# A minibinder against the tRNA acetyltransferase TAN1

We began with an 89-residue minibinder that laid its second and third helices against TAN1, a tRNA acetyltransferase from Thermococcaceae. Every structure and binding outcome here was computed rather than measured.

The target sequence: MVVLIVTCPPGREGDAILELEWALDRVRVRGTDWRGLLVVESSLPKSEAIERLKRFETQAIQRVVPLDLIVQASPEGIEAAALELMRDKTGTFAVRARVRGNKKLKGMELERKIGGAIVRAYGLRVNLTDPDWTLAIEVLGKKAGVGVLGRGEVLKFEVAD

The starting design: DEEAEELIELAKELLEKLEEAVKKSGNEKLLFTFENIKRNFRRGIENLSNNSSDDPEFARLLAKFERLIKYAKRFLKKAERKEERRRRQ

The predicted pose of the binder on its target:
């Protein structure tokens, strides 16, 4: 089972849902307080969901971020999740944080703090342009999703109009 | 129902245009999306045919079918734009 954060142009959520249902099994889609942002559950494992989404041309789905852990939106909770997910990784990494509906957390500060914690704990090198691993943090209000993504697991799609 | 028959004919015309554009391109991603549109049009036609126009469910099925037509029209434009760009290169 996988949890995904999916973005689409505002007003195109219905089209994005069609595309998700075509690509994935037993899809459960929850809207959010933000237009063009969906929380999506599927019965597929993460790797298979990614492979299926790569196989077709979309016109609504813009980005898909798989999540490995869901925690409270606190610096401590996010750091613990990030360290757990990066424990066995080698190579280079970058932290990418997006914050919505939370005044206490700032994306750039999270990226610096979490990146520093990973370097301190495991000695990995930062590469902001072409990392081996992307540590994705998606803060939605009081909750935060955290995922570790290898090359090709950060899904971005060309969207017309 | 008259509206449903018009939409079904439009869907069949769209499928023919889509099939030509997508298969001419040789693009596997376009083909995958086309196959899904085709399957959903076929299912939509079956659903409309299996329900009386007096059934409350018919209106829902028709609205869903019309939304799929709009999706397919947008996809056809996308496929045609990609083919035009390829030819210019």
């Amino acid at each position: 089972m996988v949890v995904l954060i999916v973005t689409c142009p505002p007003g195109r959520e219905g089209d994005a849902i069609l595309e998700l249902e075509w690509a994935l099994d037993r899809v459960r889609v929850r809207g959010t307080d933000w237009r063009g942002l969906l929380v999506v559950e599927s019965s597929l494992p993460k790797s298979e969901a990614i492979e299926r989404l790569k196989r077709f041309e979309t016109q609504a789905i813009q980005r898909v971020v798989p999540l490995d852990l869901i925690v409270q939106a606190s610096p401590e909770g996010i750091e613990a999740a990030a360290l757990e997910l990066m424990r066995d990784k080698t190579g280079t990494f970058a932290v990418r944080a997006r914050v919505r509906g939370n005044k206490k957390l700032k994306g750039m500060e999270l990226e610096r703090k979490i990146g520093g914690a990973i370097v301190r704990a495991y000695g990995l090198r930062v590469n902001l342009t072409d990392p081996d691993w992307t540590l994705a943090i998606e803060v939605l209000g009081k909750k935060a999703g955290v995922g570790v993504l290898g090359r090709g697991e950060v899904l971005k799609f060309e969207v017309a109009d | 129902d008259e509206e449903a028959e018009e939409l079904i004919e439009l869907a069949k015309e769209l499928l023919e245009k889509l099939e030509e554009a997508v298969k001419k391109s040789g693009n596997e991603k376009l083909l995958f999306t086309f196959e899904n549109i085709k399957r959903n049009f076929r299912r939509g036609i079956e659903n409309l045919s299996n329900n009386s126009s007096d059934d409350p469910e018919f209106a829902r099925l028709l609205a869903k079918f019309e939304r799929l037509i709009k999706y397919a029209k947008r996809f056809l434009k996308k496929a045609e734009r990609k083919e035009e760009r390829r030819r210019r290169q």

On the binder's helix 2, N36, I37 and N40 gathered around the target's W22, while K29, L30, F32 and T33 met the target's R55 to E57. On helix 3, Y71 lay across target D15, L18, E19, W22 and Q59. Further along, the binder's R74 formed a salt bridge with target D15, and K78 and K82 did so with target E57. That design was our first running best.

## R67F/R74D/F75L

Computed against the running best, R67F/R74D/F75L was strongly negative for binding. On helix 3, R67 had only grazed the target, but R74 had paired with target D15 and F75 had rested on target E57. The mutant could not be placed reliably, so we had no new contacts to read. Aspartate at 74 would face another acid, a plausible cost.

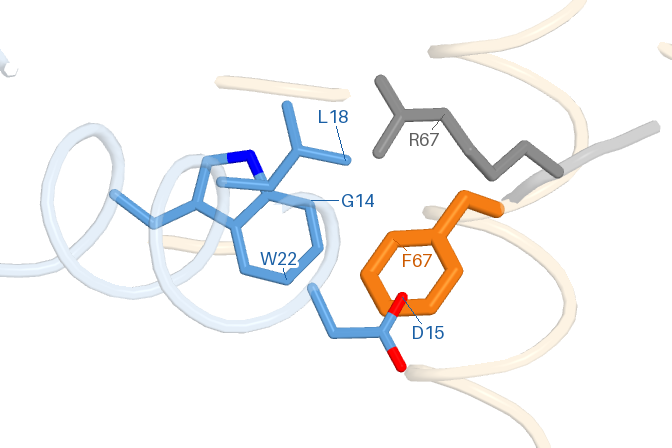
R67F beside target G14, D15, L18 and W22, with the old side chain gray, the new one orange and target residues blue. In every panel, a dashed line is a polar contact in that particular model; the text goes by what most predictions agree on, which may be fewer bonds.

## E28Q/R67A/R74N

For the E28Q/R67A/R74N mutant, predicted affinity declined. Position 28 stayed clear of the target, and A67 just brushed it. N74 traded the salt bridge with target D15 for a hydrogen bond to target Q59, while the binder's Y71 lost its hydrogen bond to target E19. Those losses may have outweighed some new packing elsewhere.

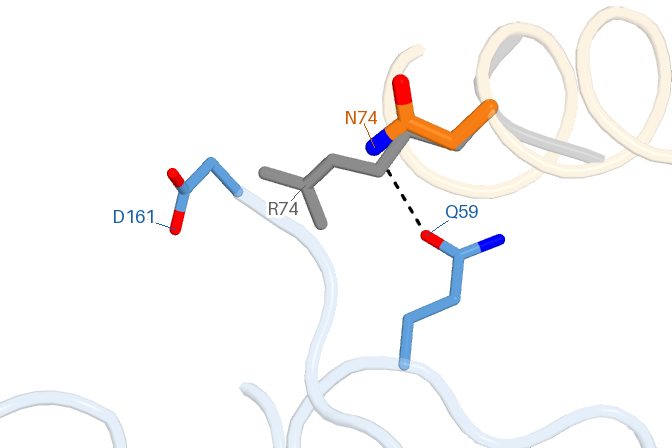
R74N near target Q59 and D161, with the old binder laid onto the new pose.

## E28W/T33E/I37R

Against the running best, E28W/T33E/I37R was predicted to leave a far poorer binder, with no dependable pose. On helix 2, E28 had no steady contact, T33 had hydrogen-bonded to the backbone of target E57, and I37 had leaned on target W22. An acid beside E57 and a charge replacing hydrophobic packing were both suspects.

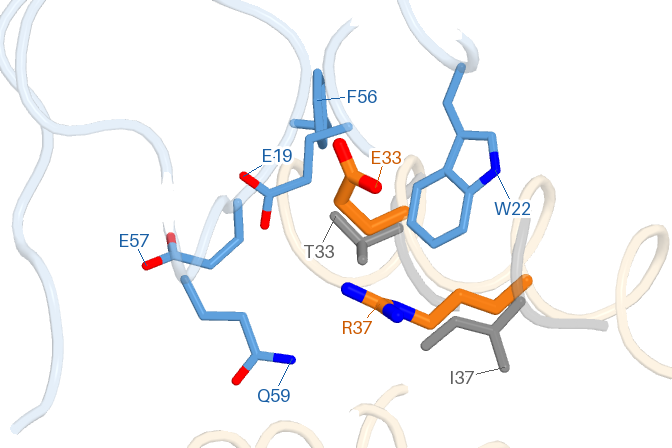
T33E/I37R laid onto the earlier pose, near target W22, F56 and E57.

## F32R/T33A/Y71K

When F32R/T33A/Y71K was introduced, modelled binding fell sharply and the pose became uncertain. The mutant gave up the F32 ring against target R55 and F56, the T33 hydroxyl, and the broadly engaged Y71 ring. Any of these could have mattered.

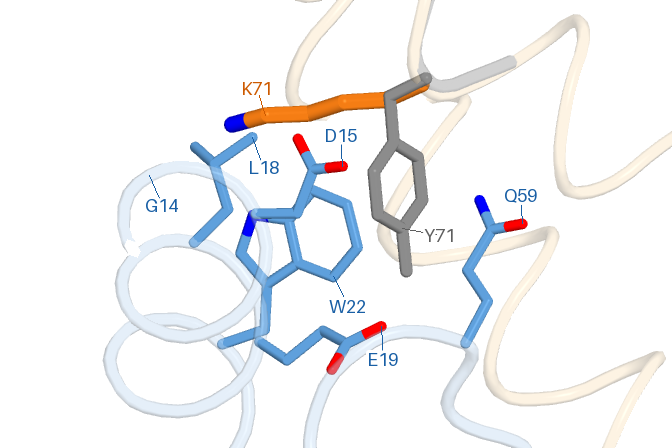
Y71K laid onto the earlier pose, among target D15, L18, E19, W22 and Q59.

## K29W/R74E/K78Q

K29W/R74E/K78Q was likely a large setback, and it yielded no trustworthy complex. K29 and K78 had both engaged target E57, and R74 had paired with target D15. Removing three positive charges near those acids, and adding a negative one, probably spoiled the electrostatic match.

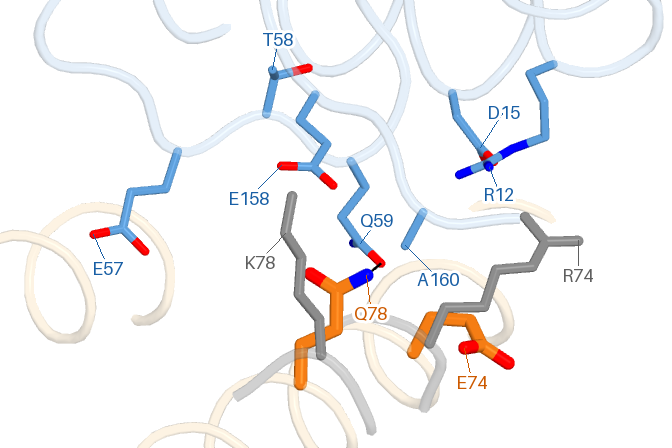
K78Q/R74E near target R12, D15, E57 and Q59.

## R74Q/K78R/R81K

If we made R74Q/K78R/R81K, predicted binding went a long way down, again without a reliable pose. K78R and R81K conserved charge on helix 3, and R81 had scarcely reached the target. Glutamine at 74 could not form the salt bridge with target D15, though the bulkier R78 may also have contributed.

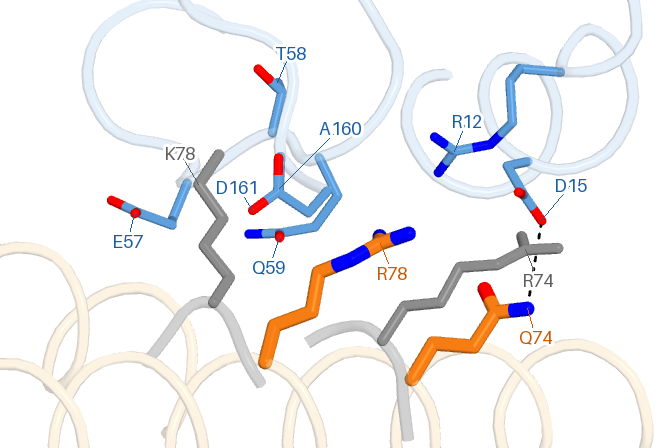
K78R/R74Q near target R12, D15, E57 and Q59.

## E28Q/L30R/R74Q

Computed against the running best, E28Q/L30R/R74Q was negative for binding, with its placement in doubt. L30 had rested against target E57, and arginine there evidently did not make up for the other changes. Every mutant so far that removed the positive charge at 74 had fared worse, though always alongside other mutations.

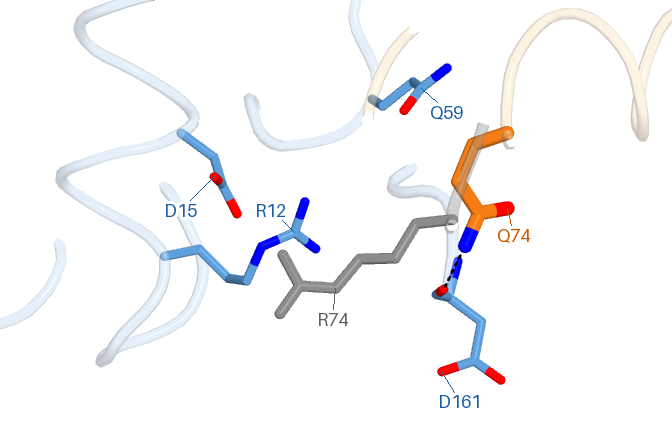
R74Q near target R12, D15 and Q59.

## N36L/Y71H/R85H

For N36L/Y71H/R85H, predicted affinity declined steeply, and no pose was convincing. N36 had touched target W22, while R85 was peripheral. Histidine at 71 is smaller and more polar than tyrosine, and perhaps suited the hydrophobic faces of target L18 and W22 poorly.

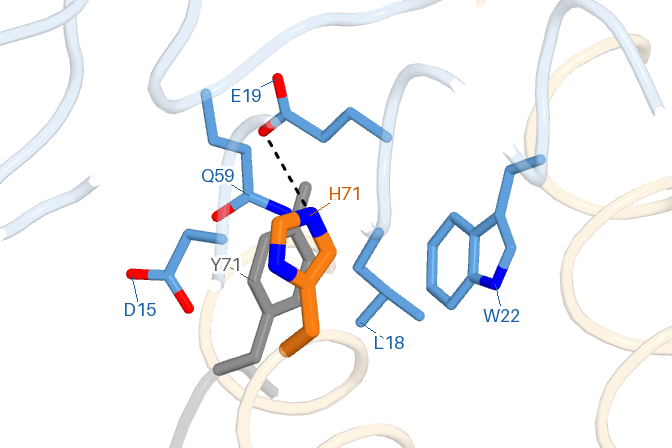
Y71H among target D15, L18, E19, W22 and Q59.

## N40G/Y71H/R81K

N40G/Y71H/R81K was predicted to leave a much poorer binder, which also could not be docked with confidence. Glycine removed a side chain that had met target W22, and R81K sat at the fringe. The repeat of Y71H added to our suspicion of histidine without isolating it.

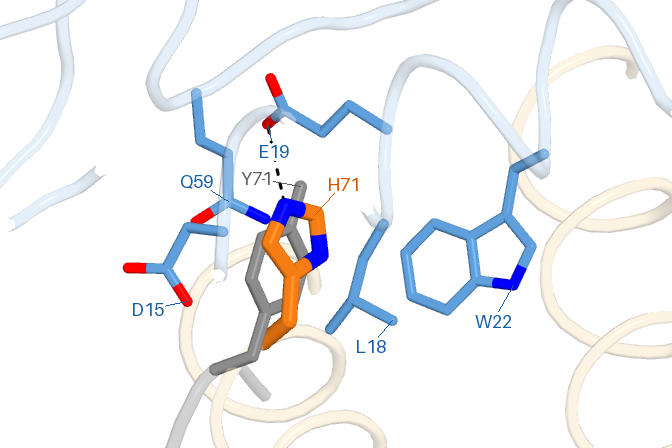
Y71H with target L18 and W22, along with D15, E19 and Q59.

## R60A/R67A/R74K

When R60A/R67A/R74K was introduced, predicted binding improved, and this mutant became the running best. Neither alanine on helix 3 held a steady target contact. K74 kept the salt bridge with target D15 and remained near target R12, but no longer pressed against it as R74 had. Easing that meeting of like charges may have helped, although the alanines could share the credit.

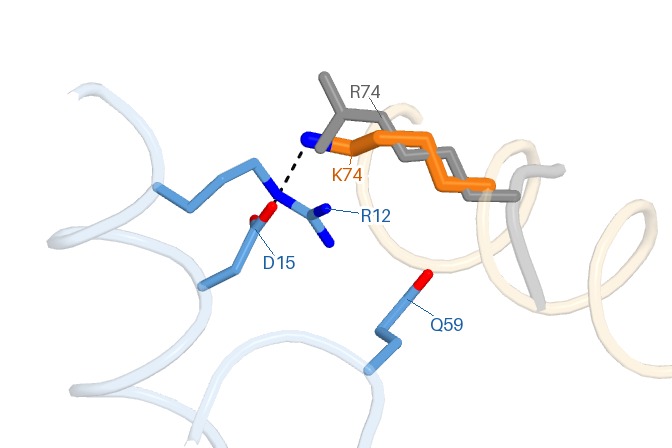
R74K near target R12, D15 and Q59.

## I37M/R42E/Y71L

I37M/R42E/Y71L was likely a major setback, with no settled pose. I37 and Y71 had both contacted target W22, and both replacements were hydrophobic. R42E reversed a charge on helix 2 that had no steady partner on the target. The contacts did not tell us which mutation was responsible.

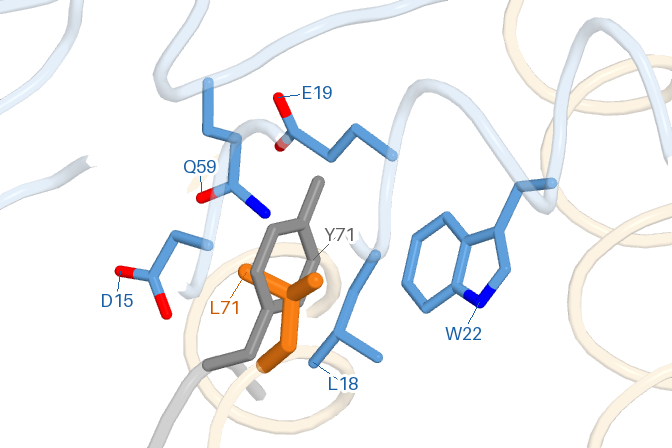
Y71L among target D15, L18, E19, W22 and Q59.

## N27S/L68M/Y71L

If we made N27S/L68M/Y71L, predicted binding went up a great deal, giving a new running best. S27, in a loop, stayed off the target. On helix 3, L68 had met target W22, and M68 reached target L18 as well. L71 kept target D15, L18 and W22 while giving up the tyrosine's hydrogen bonds, and the binder's F32 and T33 gained packing.

We could infer that a snug hydrophobic fit mattered more here than those hydrogen bonds. But Y71L was also in the previous mutant, so its company mattered too.

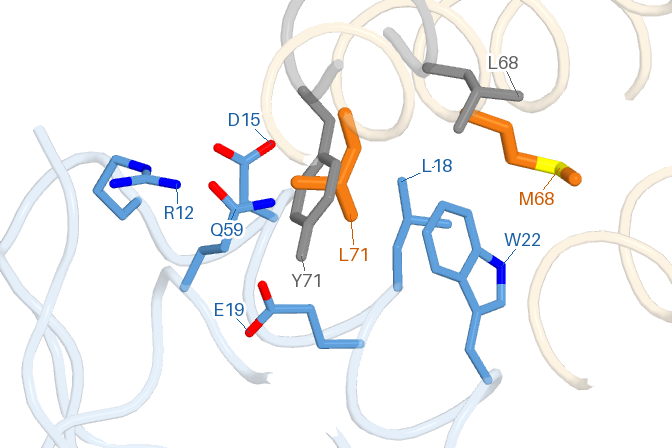
Y71L/L68M near target D15, L18, E19 and W22.

## R43T/L71Y/K74R

Computed against the running best, R43T/L71Y/K74R was negative for binding. On helix 2, T43 lost the arginine's salt bridge with target D25. Y71 recovered its hydrogen bonds to target E19 and Q59, and R74 made the same contacts as lysine, but the binder's K29 and F32 slipped off target F56. The extra hydrogen bonds apparently did not cover the losses.

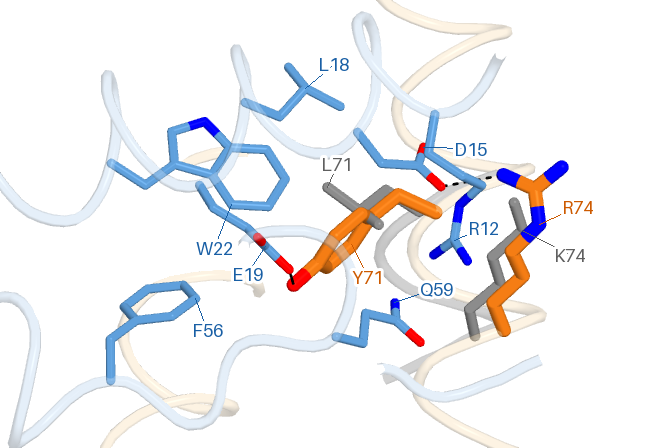
L71Y/K74R near target R12, D15, E19, W22 and Q59.

## T33N/A72M/K74Y

For T33N/A72M/K74Y, predicted affinity declined heavily. N33 kept threonine's contacts with target F56 and E57, and M72, like alanine, only skimmed target W22. Y74 lay against target Q59 and A160 with no salt bridge to target D15, again suggesting that this position needed a positive charge. The binder's F41 also lost touch with target W22.

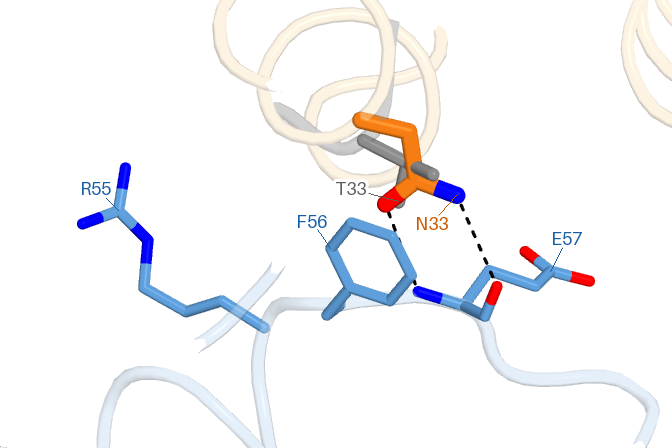
T33N beside target R55, F56 and E57.

## N40R/A72R/K82R

N40R/A72R/K82R was predicted to leave a far weaker binder, whose position was unresolved. N40 had rested on target W22, A72 had lain just at its edge, and K82 had hardly reached target E57. Two long, charged side chains may have crowded the tryptophan.

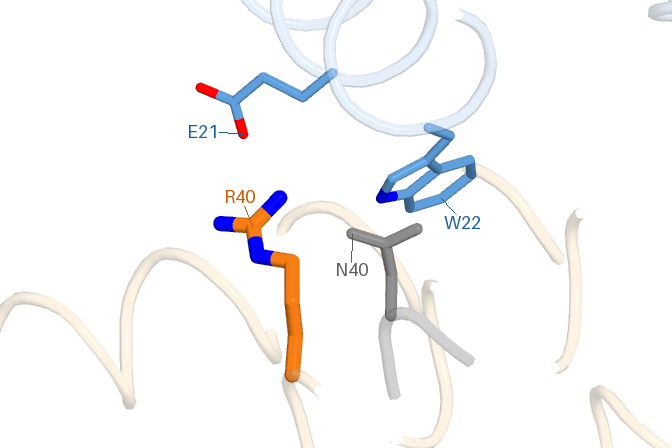
N40R laid onto the earlier pose, beside target E21 and W22.

## N40T/R43T/A72Y

When N40T/R43T/A72Y was introduced, modelled binding declined markedly. T40 still met target W22, and Y72 gained no real grip on it. T43 again lost target D25, although the binder's R39 took up a salt bridge there, and N36 came away from target W22. Bulk at 72 may have disturbed the fit, but these contacts hardly explained so large a drop.

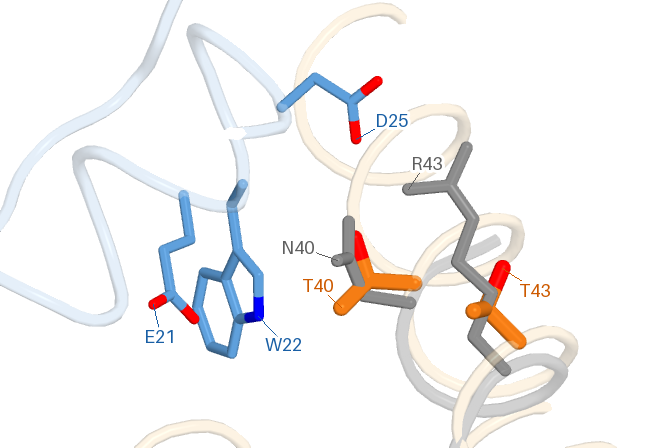
N40T/R43T near target E21, W22 and D25.

## I37M/N40G/K78I

I37M/N40G/K78I was likely an improvement, and it became the running best. M37 kept isoleucine's contact with target W22, while G40 left little there. I78 stayed against target Q59 and surrendered the salt bridge with target E57. Meanwhile the binder's R39 paired with target D25 and hydrogen-bonded to the backbone of target W22.

Glycine may have made room for helix 2 to settle closer. Both I37M and N40G had appeared in losing mutants, so any benefit seemed to depend on their surroundings.

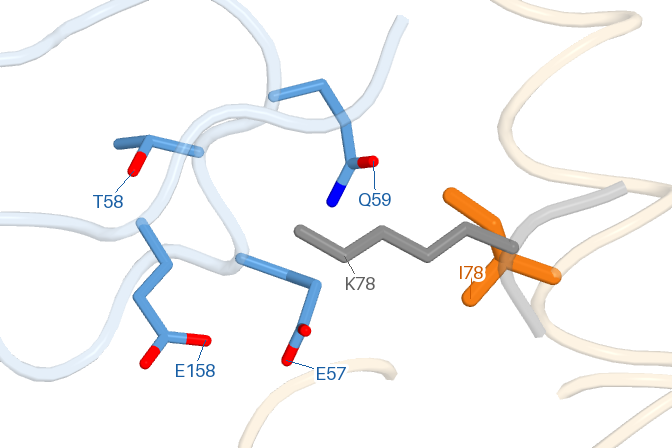
K78I near target E57, T58, Q59 and E158.

## The overall best and what this target wants

The best design carried N27S/I37M/N40G/R60A/R67A/L68M/Y71L/R74K/K78I. It had a confidently modelled interface and was predicted to bind far better than the start.

Its sequence: DEEAEELIELAKELLEKLEEAVKKSGSEKLLFTFENMKRGFRRGIENLSNNSSDDPEFAALLAKFEAMIKLAKKFLKIAERKEERRRRQ

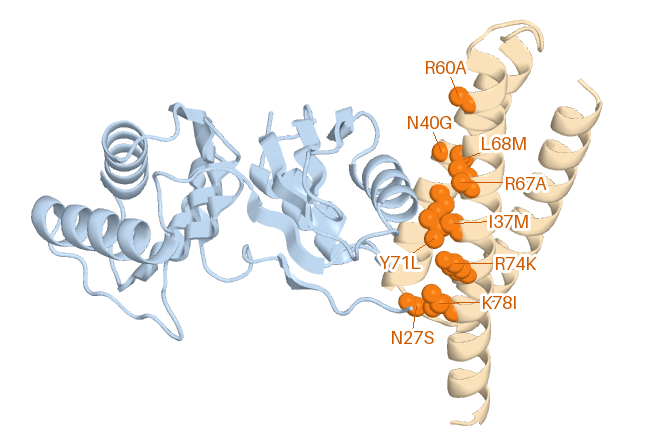
The final complex, with the target pale blue, the binder pale orange and the side chains that differ from the start as orange spheres.

Because mutations always came in groups, these preferences were inferences. The predictions favored a hydrophobic center over target L18 and W22, supplied by the binder's M37, M68 and L71, with small neighbors at 40 and 72. Beside it, the binder's K29, L30, F32, T33 and F75 covered the target's R55 to Q59, with T33 hydrogen-bonding to the backbone of E57.

Around the rim, they favored positive side chains facing the target's acids: binder K74 with D15, K64 with E21, R39 and R43 with D25, and K82 with E57. Position 78 could give up its charge for isoleucine.

The things to avoid, as far as the predictions showed, were a neutral or acidic residue at 74, lysine or histidine at 71, bulk at 72, arginine at 37 or 40, and the loss of R43.